The target was a formylmethanofuran dehydrogenase subunit E domain-containing protein from Thermoplasmata: MYEALKQIKNFHGHLGPYAVIGYRMGLIAKEKVNGNPFSLNATVWTNNIPPMSCVIDGIQISSGCTLGKGNISLKKSNFIKAEFYSKDGQFLQIVLKPEIKEEIDQNVNNKNIINYSEKIFKRSDFELFDIKK

The starting binder was a nanobody of 121 residues, numbered here sequentially along the chain: QVQLQESGGGLVQPGGSLRLSCAASGRILSIHGASWFRQAPGKEREFVAVAIIVADKTFYADSVQGRFTVSRDDAKNTVYLQMNSLKPEDTAVYYCAIYAQTGEYYSYNYWGQGTQVTVSA

This is the structural model for those sequences.
Amino acid sequence: MYEALKQIKNFHGHLGPYAVIGYRMGLIAKEKVNGNPFSLNATVWTNNIPPMSCVIDGIQISSGCTLGKGNISLKKSNFIKAEFYSKDGQFLQIVLKPEIKEEIDQNVNNKNIINYSEKIFKRSDFELFDIKK
Amino acid sequence: QVQLQESGGGLVQPGGSLRLSCAASGRILSIHGASWFRQAPGKEREFVAVAIIVADKTFYADSVQGRFTVSRDDAKNTVYLQMNSLKPEDTAVYYCAIYAQTGEYYSYNYWGQGTQVTVSA
């Protein structure tokens, strides 16, 4: 846990719940798609405005799908979803549960953001996401 | 209900060409990905090609690279596999698989029934 949060803070510049959400999504993708970072592609549905857009950074850190490698693409939405693809035709989708997004949007503030981000990191995949192949 | 109709298979001489079609019908919001697989008699199904449509990228198995091309017609929800310079070892039943968004959030895999391609001297 602590090393993951440090990686997020070093890359993203601070610790936030949507960066943590994205980090968790990328970990799930690497586990379930069995992909080399150069063989994975990600398409991320989010908006272009922080804090929601911070999910993009989390995915980049953990999945190896990055702008520099050209294997991450963005679609504008009011929800958070990632679809991951491997070069051998495997597909995975991960949707942030809308109630979790609502919980974050209503409860996180400048005073509790670090503690809240740590709590989000500790929650189970089942609590945070709908995961489907 | 999404249904796939594969077509374009048949018998062809070595060096010839075929174009396979995979037409999706039913309630589809968008096609996110399309894959082609093939299975020769007595062998396991193998990957041929994938189009990651939402990312505008394609990938091919090494054995078909440079000979096969994936394309699409989004208005018809149809994906194509152009197969050039066909070899006897390309003989197989070819299957398409379409990864399509059919609800607000979710996408699903749909598989075709297969179409036979036979390359013989």

The site consisted mainly of β-strands and adjoining loops. The binder's CDR1 faced target residues Trp45 and Glu83, CDR2 lay around Asn41, Thr43 and Tyr85, and CDR3 extended across Lys81, Phe91, Gln93 and Val95 to Asp130 and Lys132. Framework residue Phe47 met the target's Lys87–Gly89 turn.

All structures and binding outcomes described here were computed, not measured. Each candidate carried one substitution and was compared with the template, the best design up to that point.

## Y106T

In CDR3, Tyr106 lay against the target's Val95, Asp130 and Lys132 and hydrogen-bonded to Asp130. With threonine there, predicted affinity fell sharply. The short side chain only grazed target Gln93, and binder residues Tyr105 and Ser107 lost their hydrogen bonds to target Lys81. The ring had probably both covered the surface and steadied the loop.

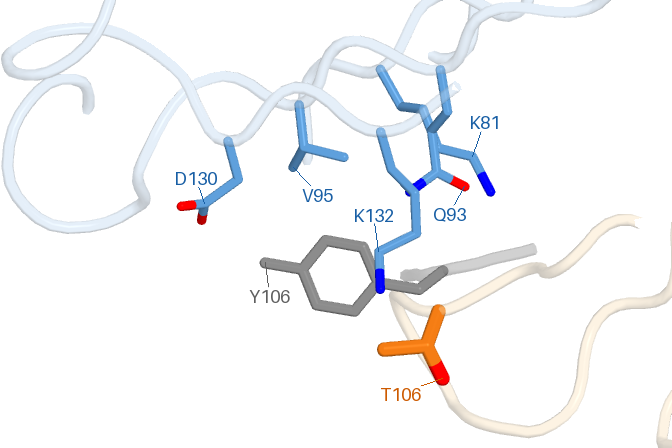
Y106T with Lys81, Gln93, Val95, Asp130 and Lys132, showing the old side chain in gray, the new in orange and target residues in blue. The close-ups each come from a single predicted structure, whose polar contacts are dashed; the discussion ignores those that don't recur across predictions.

## Y105W

The neighboring Tyr105 touched the target's Phe79, Val95 and Pro98, while its backbone hydrogen-bonded to Lys81. Tryptophan in its place ranked lower. It kept every contact but Val95, suggesting that the larger ring fitted this hydrophobic patch less well.

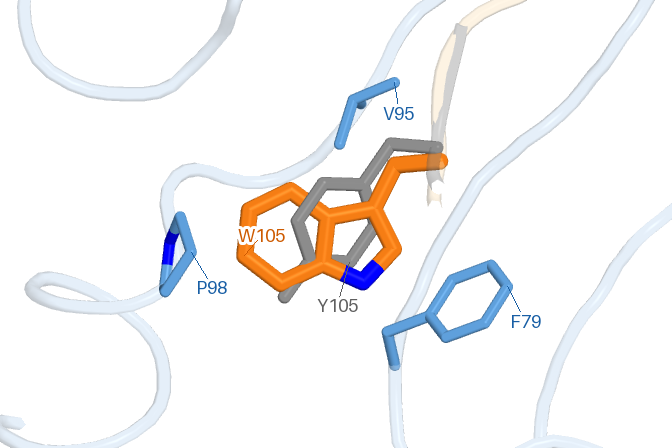
Y105W with target residues Phe79, Val95 and Pro98.

## H32I

His32 in CDR1 rested against the target's Trp45 and Glu83 and hydrogen-bonded to the latter. Computed binding went down steeply on substitution with isoleucine. The candidate could not be placed reliably on the target, perhaps because a branched hydrocarbon offered neither a flat ring to Trp45 nor a donor to Glu83.

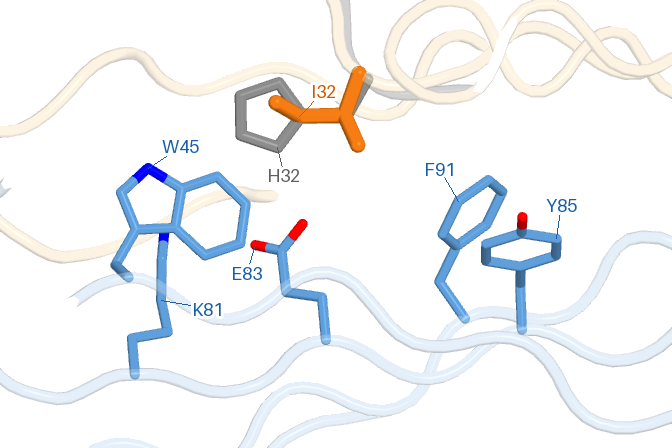
H32I with target residues Trp45, Lys81, Glu83, Tyr85 and Phe91.

## I52W

Ile52 in CDR2, which contacted the target's Asn41 and Tyr85, was enlarged to tryptophan. The ranking hardly moved. The new ring left Asn41, kept Tyr85, reached target residues Gly89 through Phe91 and hydrogen-bonded to the backbone of Ser86. Losses elsewhere, including the bond from binder Ser107 to target Lys81, may have offset these gains. The template stayed unchanged.

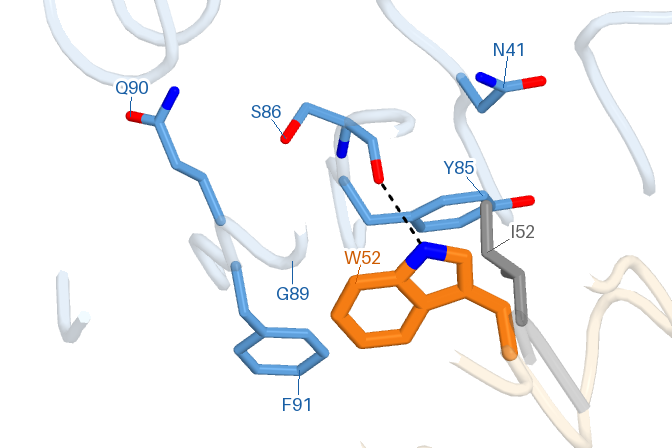
I52W with target residues Asn41, Tyr85, Ser86, Gly89, Gln90 and Phe91.

## H32Q

Glutamine was next put in place of His32, the partner of target Trp45 and Glu83. This was predicted to be harmful. Gln32 touched both residues and also the target's Tyr85, but made no hydrogen bond to Glu83. Polarity alone was apparently insufficient, and the rigid imidazole may have held its donor in a better position.

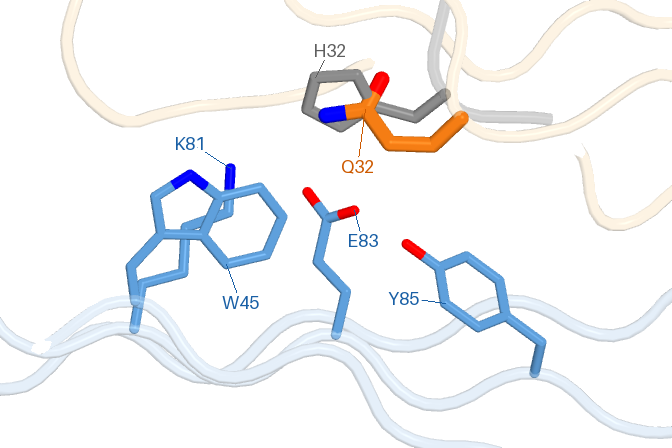
H32Q with target residues Trp45, Lys81, Glu83 and Tyr85.

## K57W

Lys57 in CDR2 donated a hydrogen bond to the backbone of target Gly70. The tryptophan candidate ranked worse. Its ring settled against target Asn41 and the bond disappeared, so a flexible chain with an amine tip seemed better suited to reaching that loop.

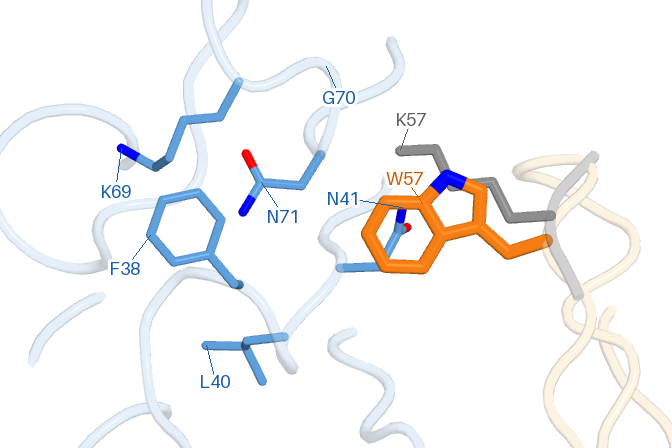
K57W with target residues Phe38, Leu40, Asn41, Lys69, Gly70 and Asn71.

## Y105E

Glutamate replaced Tyr105 over the target's Phe79, Val95 and Pro98. Predicted affinity fell. The backbone bond to target Lys81 survived, but of the three nonpolar partners only Phe79 remained. A carboxylate was presumably poor cover for a hydrophobic surface.

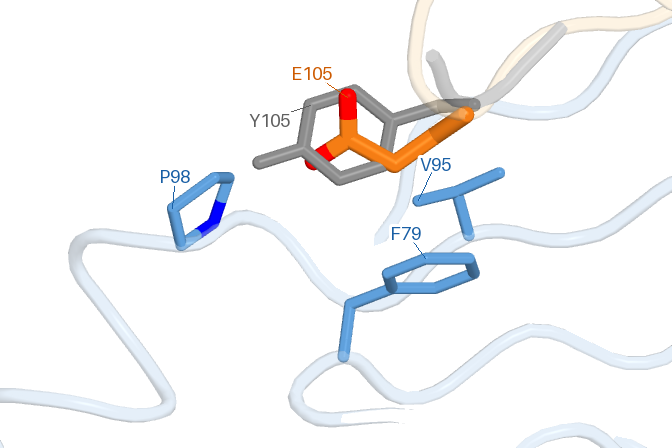
Y105E with target residues Phe79, Val95 and Pro98.

## Y106D

Tyr106, which spanned the target's Val95, Asp130 and Lys132, was changed to aspartate. The candidate ranked far lower. Asp106 formed a salt bridge with Lys132, but the ring's packing was gone and, as with threonine, binder residues 105 and 107 lost their bonds to target Lys81. One ion pair, close to the like-charged Asp130, apparently could not make up for this.

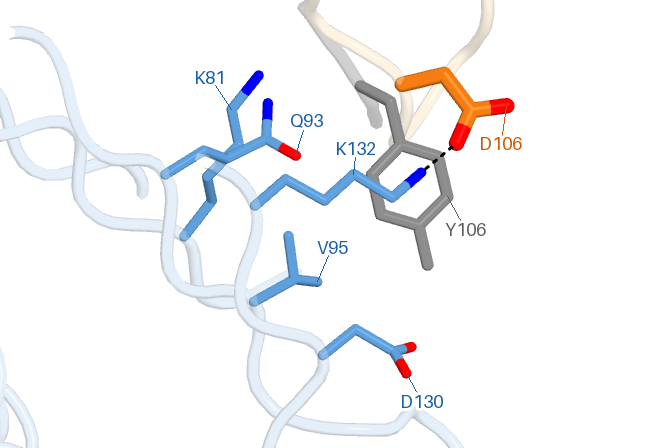
Y106D with target residues Lys81, Gln93, Val95, Asp130 and Lys132.

## Y106F

Phenylalanine removed only the hydroxyl of Tyr106, the residue hydrogen-bonded to target Asp130. The substitution was predicted to be harmless, though it was not adopted. The ring still covered target Val95, Asp130 and Lys132 and added Gln93. Binder Ser107 lost its bond to target Lys81, but Tyr105 kept its own. The ring therefore seemed to matter more than the hydroxyl.

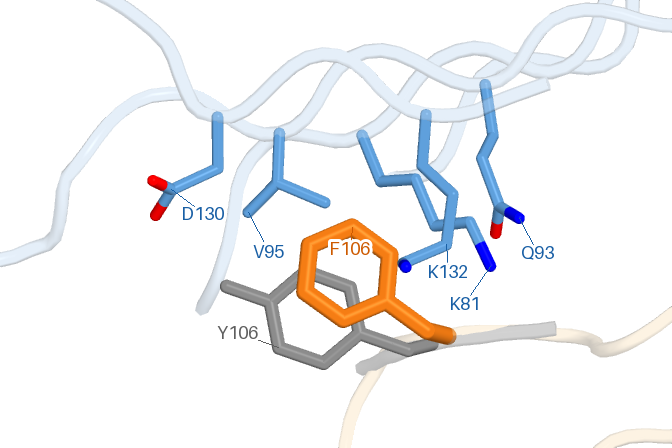
Y106F with target residues Lys81, Gln93, Val95, Asp130 and Lys132.

## S107Y

Ser107 in CDR3 hydrogen-bonded to the target's Lys81 and Glu83 and, through its backbone, to Gln93. When it became tyrosine, computed binding went down. The ring lay against target Gln93 and Lys132 without any of those bonds. The whole binder shifted, separating its His32 from target Trp45 and its Phe47 from target Asp88 and Gly89. The space was probably too tight for a ring.

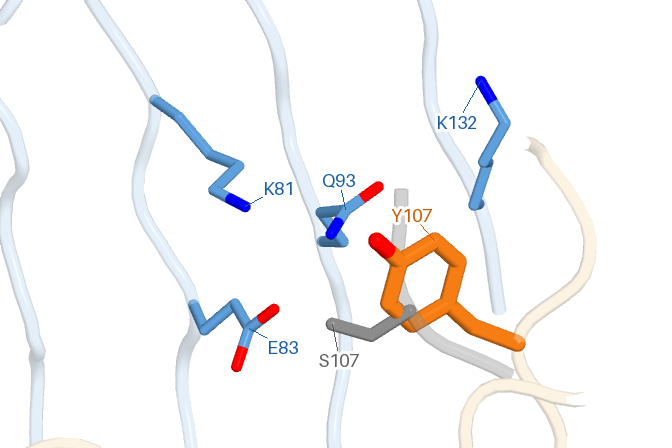
S107Y with target residues Lys81, Glu83, Gln93 and Lys132.

## S107R

Arginine was also tried in place of Ser107, amid the target's Lys81, Glu83 and Gln93. It proved very harmful in the prediction, and no dependable binding arrangement emerged. Although arginine can pair with glutamate, its bulk and the nearby positive charge of Lys81 may have outweighed that attraction.

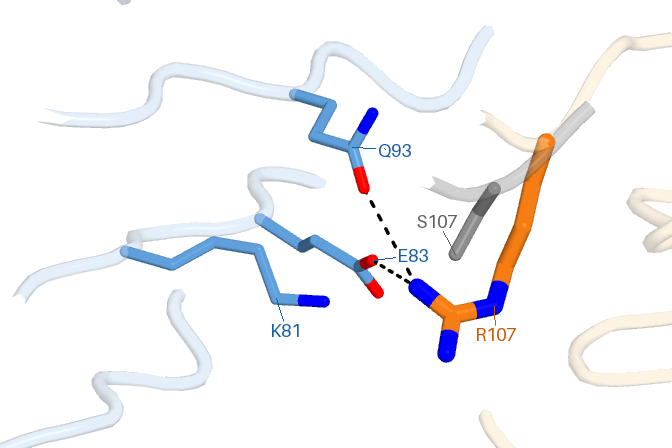
S107R with target residues Lys81, Glu83 and Gln93.

## Y99D

Near the start of CDR3, Tyr99 touched the target's Glu83 and Phe91 and hydrogen-bonded to Gln93. Aspartate here ranked much worse. The modelled complex was too uncertain to assign contacts. Plausibly, the side chain was too short to cover Phe91 and brought an unwelcome negative charge near Glu83.

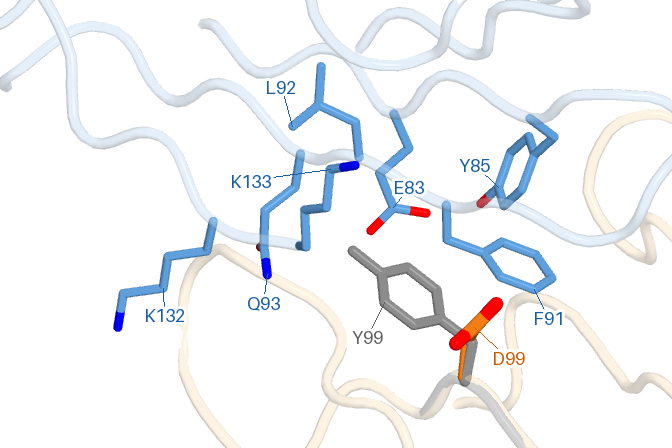
Y99D laid onto the template's pose, with target residues Glu83, Tyr85, Phe91, Gln93 and Lys132.

## F59Y

Phe59 in CDR2, lying against target Lys87, gained a hydroxyl by substitution with tyrosine. Predicted affinity stayed about level, and the template was retained. Tyr59 kept Lys87 and added contact and a hydrogen bond with target Asn41. The new bond may merely have repaid the cost of displacing water.

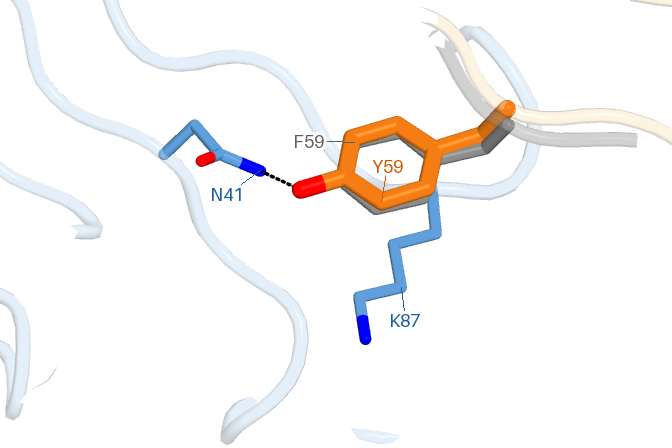
F59Y with target residues Asn41 and Lys87.

## V54W

Val54 in CDR2 met the target's Thr43 and Tyr85. Exchanging it for tryptophan left computed binding much the same, so valine stayed. The larger residue kept Thr43 and traded Tyr85 for target Lys75, which suggested room for bulk but little reward for it.

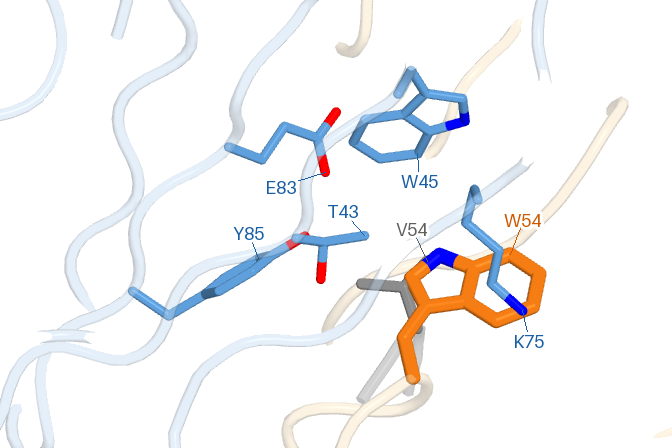
V54W with target residues Thr43, Trp45, Lys75, Glu83 and Tyr85.

## A55R

Ala55 in CDR2 only brushed the target's Thr43 and Ser73. With arginine, predicted affinity fell a long way. Arg55 made the same faint contacts, while binder Val54 parted from Thr43. These small changes did not explain so large an effect, though repulsion from target Lys75 was a possibility.

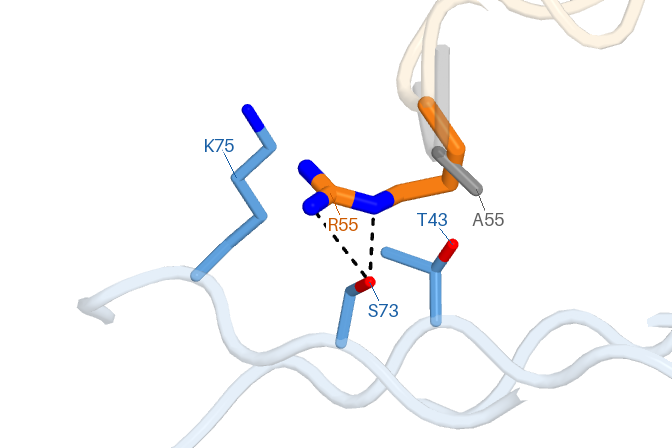
A55R with target residues Thr43, Ser73 and Lys75.

## Y106H

Histidine took the place of Tyr106 against the target's Val95, Asp130 and Lys132. The candidate ranked about level with the template and did not replace it. His106 touched target Gln93, Asp130 and Lys132, giving up Val95 and the hydrogen bond. Together with the phenylalanine result, this pointed to a flat ring as the main requirement.

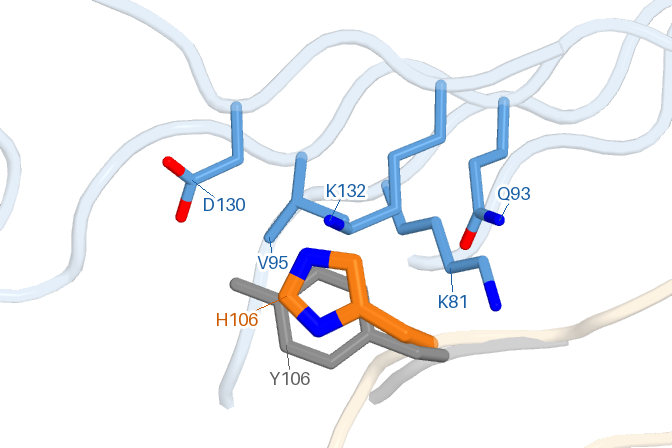
Y106H with target residues Lys81, Gln93, Val95, Asp130 and Lys132.

## G33A

Gly33 in CDR1, which scarcely reached target Phe91, was changed to alanine. Computed binding went up, and this candidate became the template. The added methyl group sat against Phe91, probably filling a small gap and perhaps also stiffening the loop.

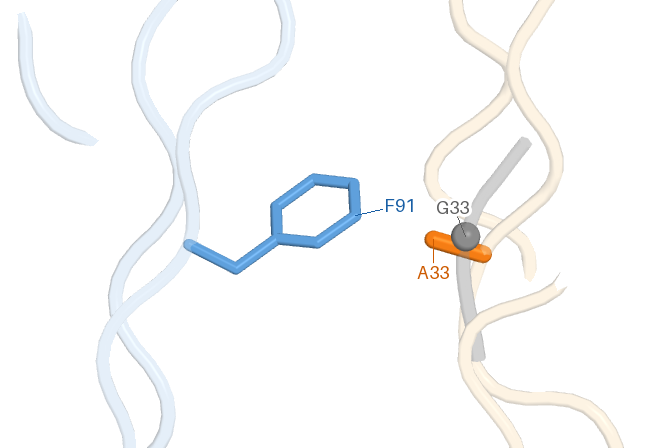
G33A with target residue Phe91.

## Y99R

In the template carrying Ala33, Tyr99 touched the target's Glu83, Tyr85 and Phe91 and hydrogen-bonded to Gln93. Arginine at this position ranked higher and was kept. It retained Phe91 and hydrogen-bonded to Tyr85 instead of Gln93. Binder Ala33 and Val50 moved from Phe91 to Tyr85, and Val54 gained target Trp45. The benefit may have come from this repacking around a long hydrogen-bond donor. Positive charge might also have suited the neighborhood of Glu83, although no salt bridge appeared.

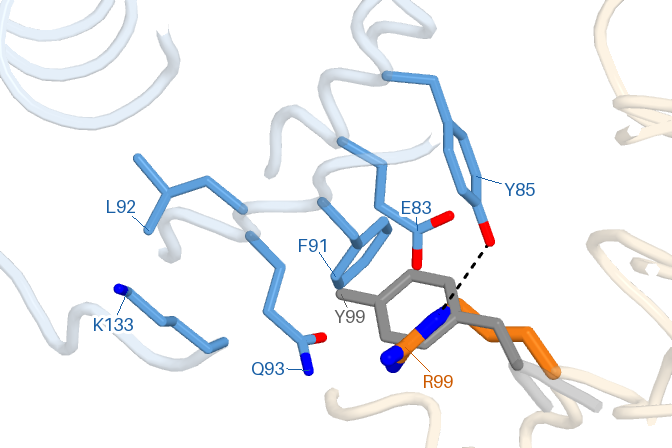
Y99R with target residues Glu83, Tyr85, Phe91 and Gln93.

## The final design

The best design combined G33A and Y99R. It ranked far better than the starting nanobody, and its interface was predicted with confidence.

Its sequence was: QVQLQESGGGLVQPGGSLRLSCAASGRILSIHAASWFRQAPGKEREFVAVAIIVADKTFYADSVQGRFTVSRDDAKNTVYLQMNSLKPEDTAVYYCAIRAQTGEYYSYNYWGQGTQVTVSA

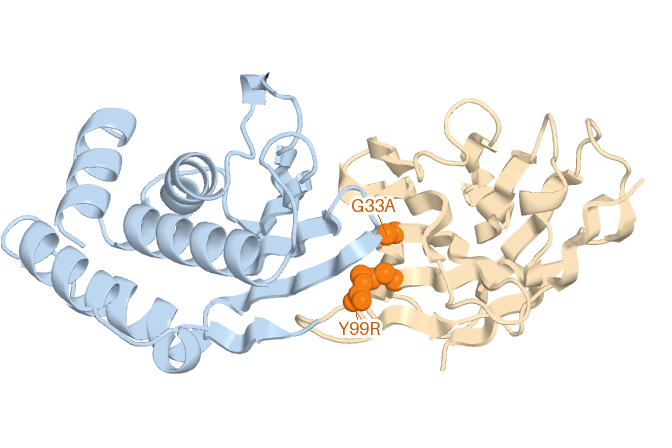
The final complex, with the target pale blue, the binder pale orange and the side chains that differ from the start as orange spheres.

## What the target favored

In CDR3, the predictions favored tyrosine at 105 over the target's hydrophobic Phe79, Val95 and Pro98, and an aromatic ring at 106 against Asp130 and Lys132, with tyrosine, phenylalanine and histidine about equal. A small hydrogen-bonding serine suited 107, beside target Glu83 and Gln93. At 99, arginine was preferred, covering target Phe91 and bonding to Tyr85.

In CDR1, they favored histidine at 32 against target Trp45 and Glu83, and alanine over glycine at 33. In CDR2, lysine at 57 supplied a donor for the target's Gly70 backbone, while 52, 54 and 59 accepted larger aromatic residues without clear gain.

The predictions argued against acidic residues at binder positions 99, 105 and 106, removing the ring at 32 or 106, bulk at 107, arginine at 55, and tryptophan at 57 or 105.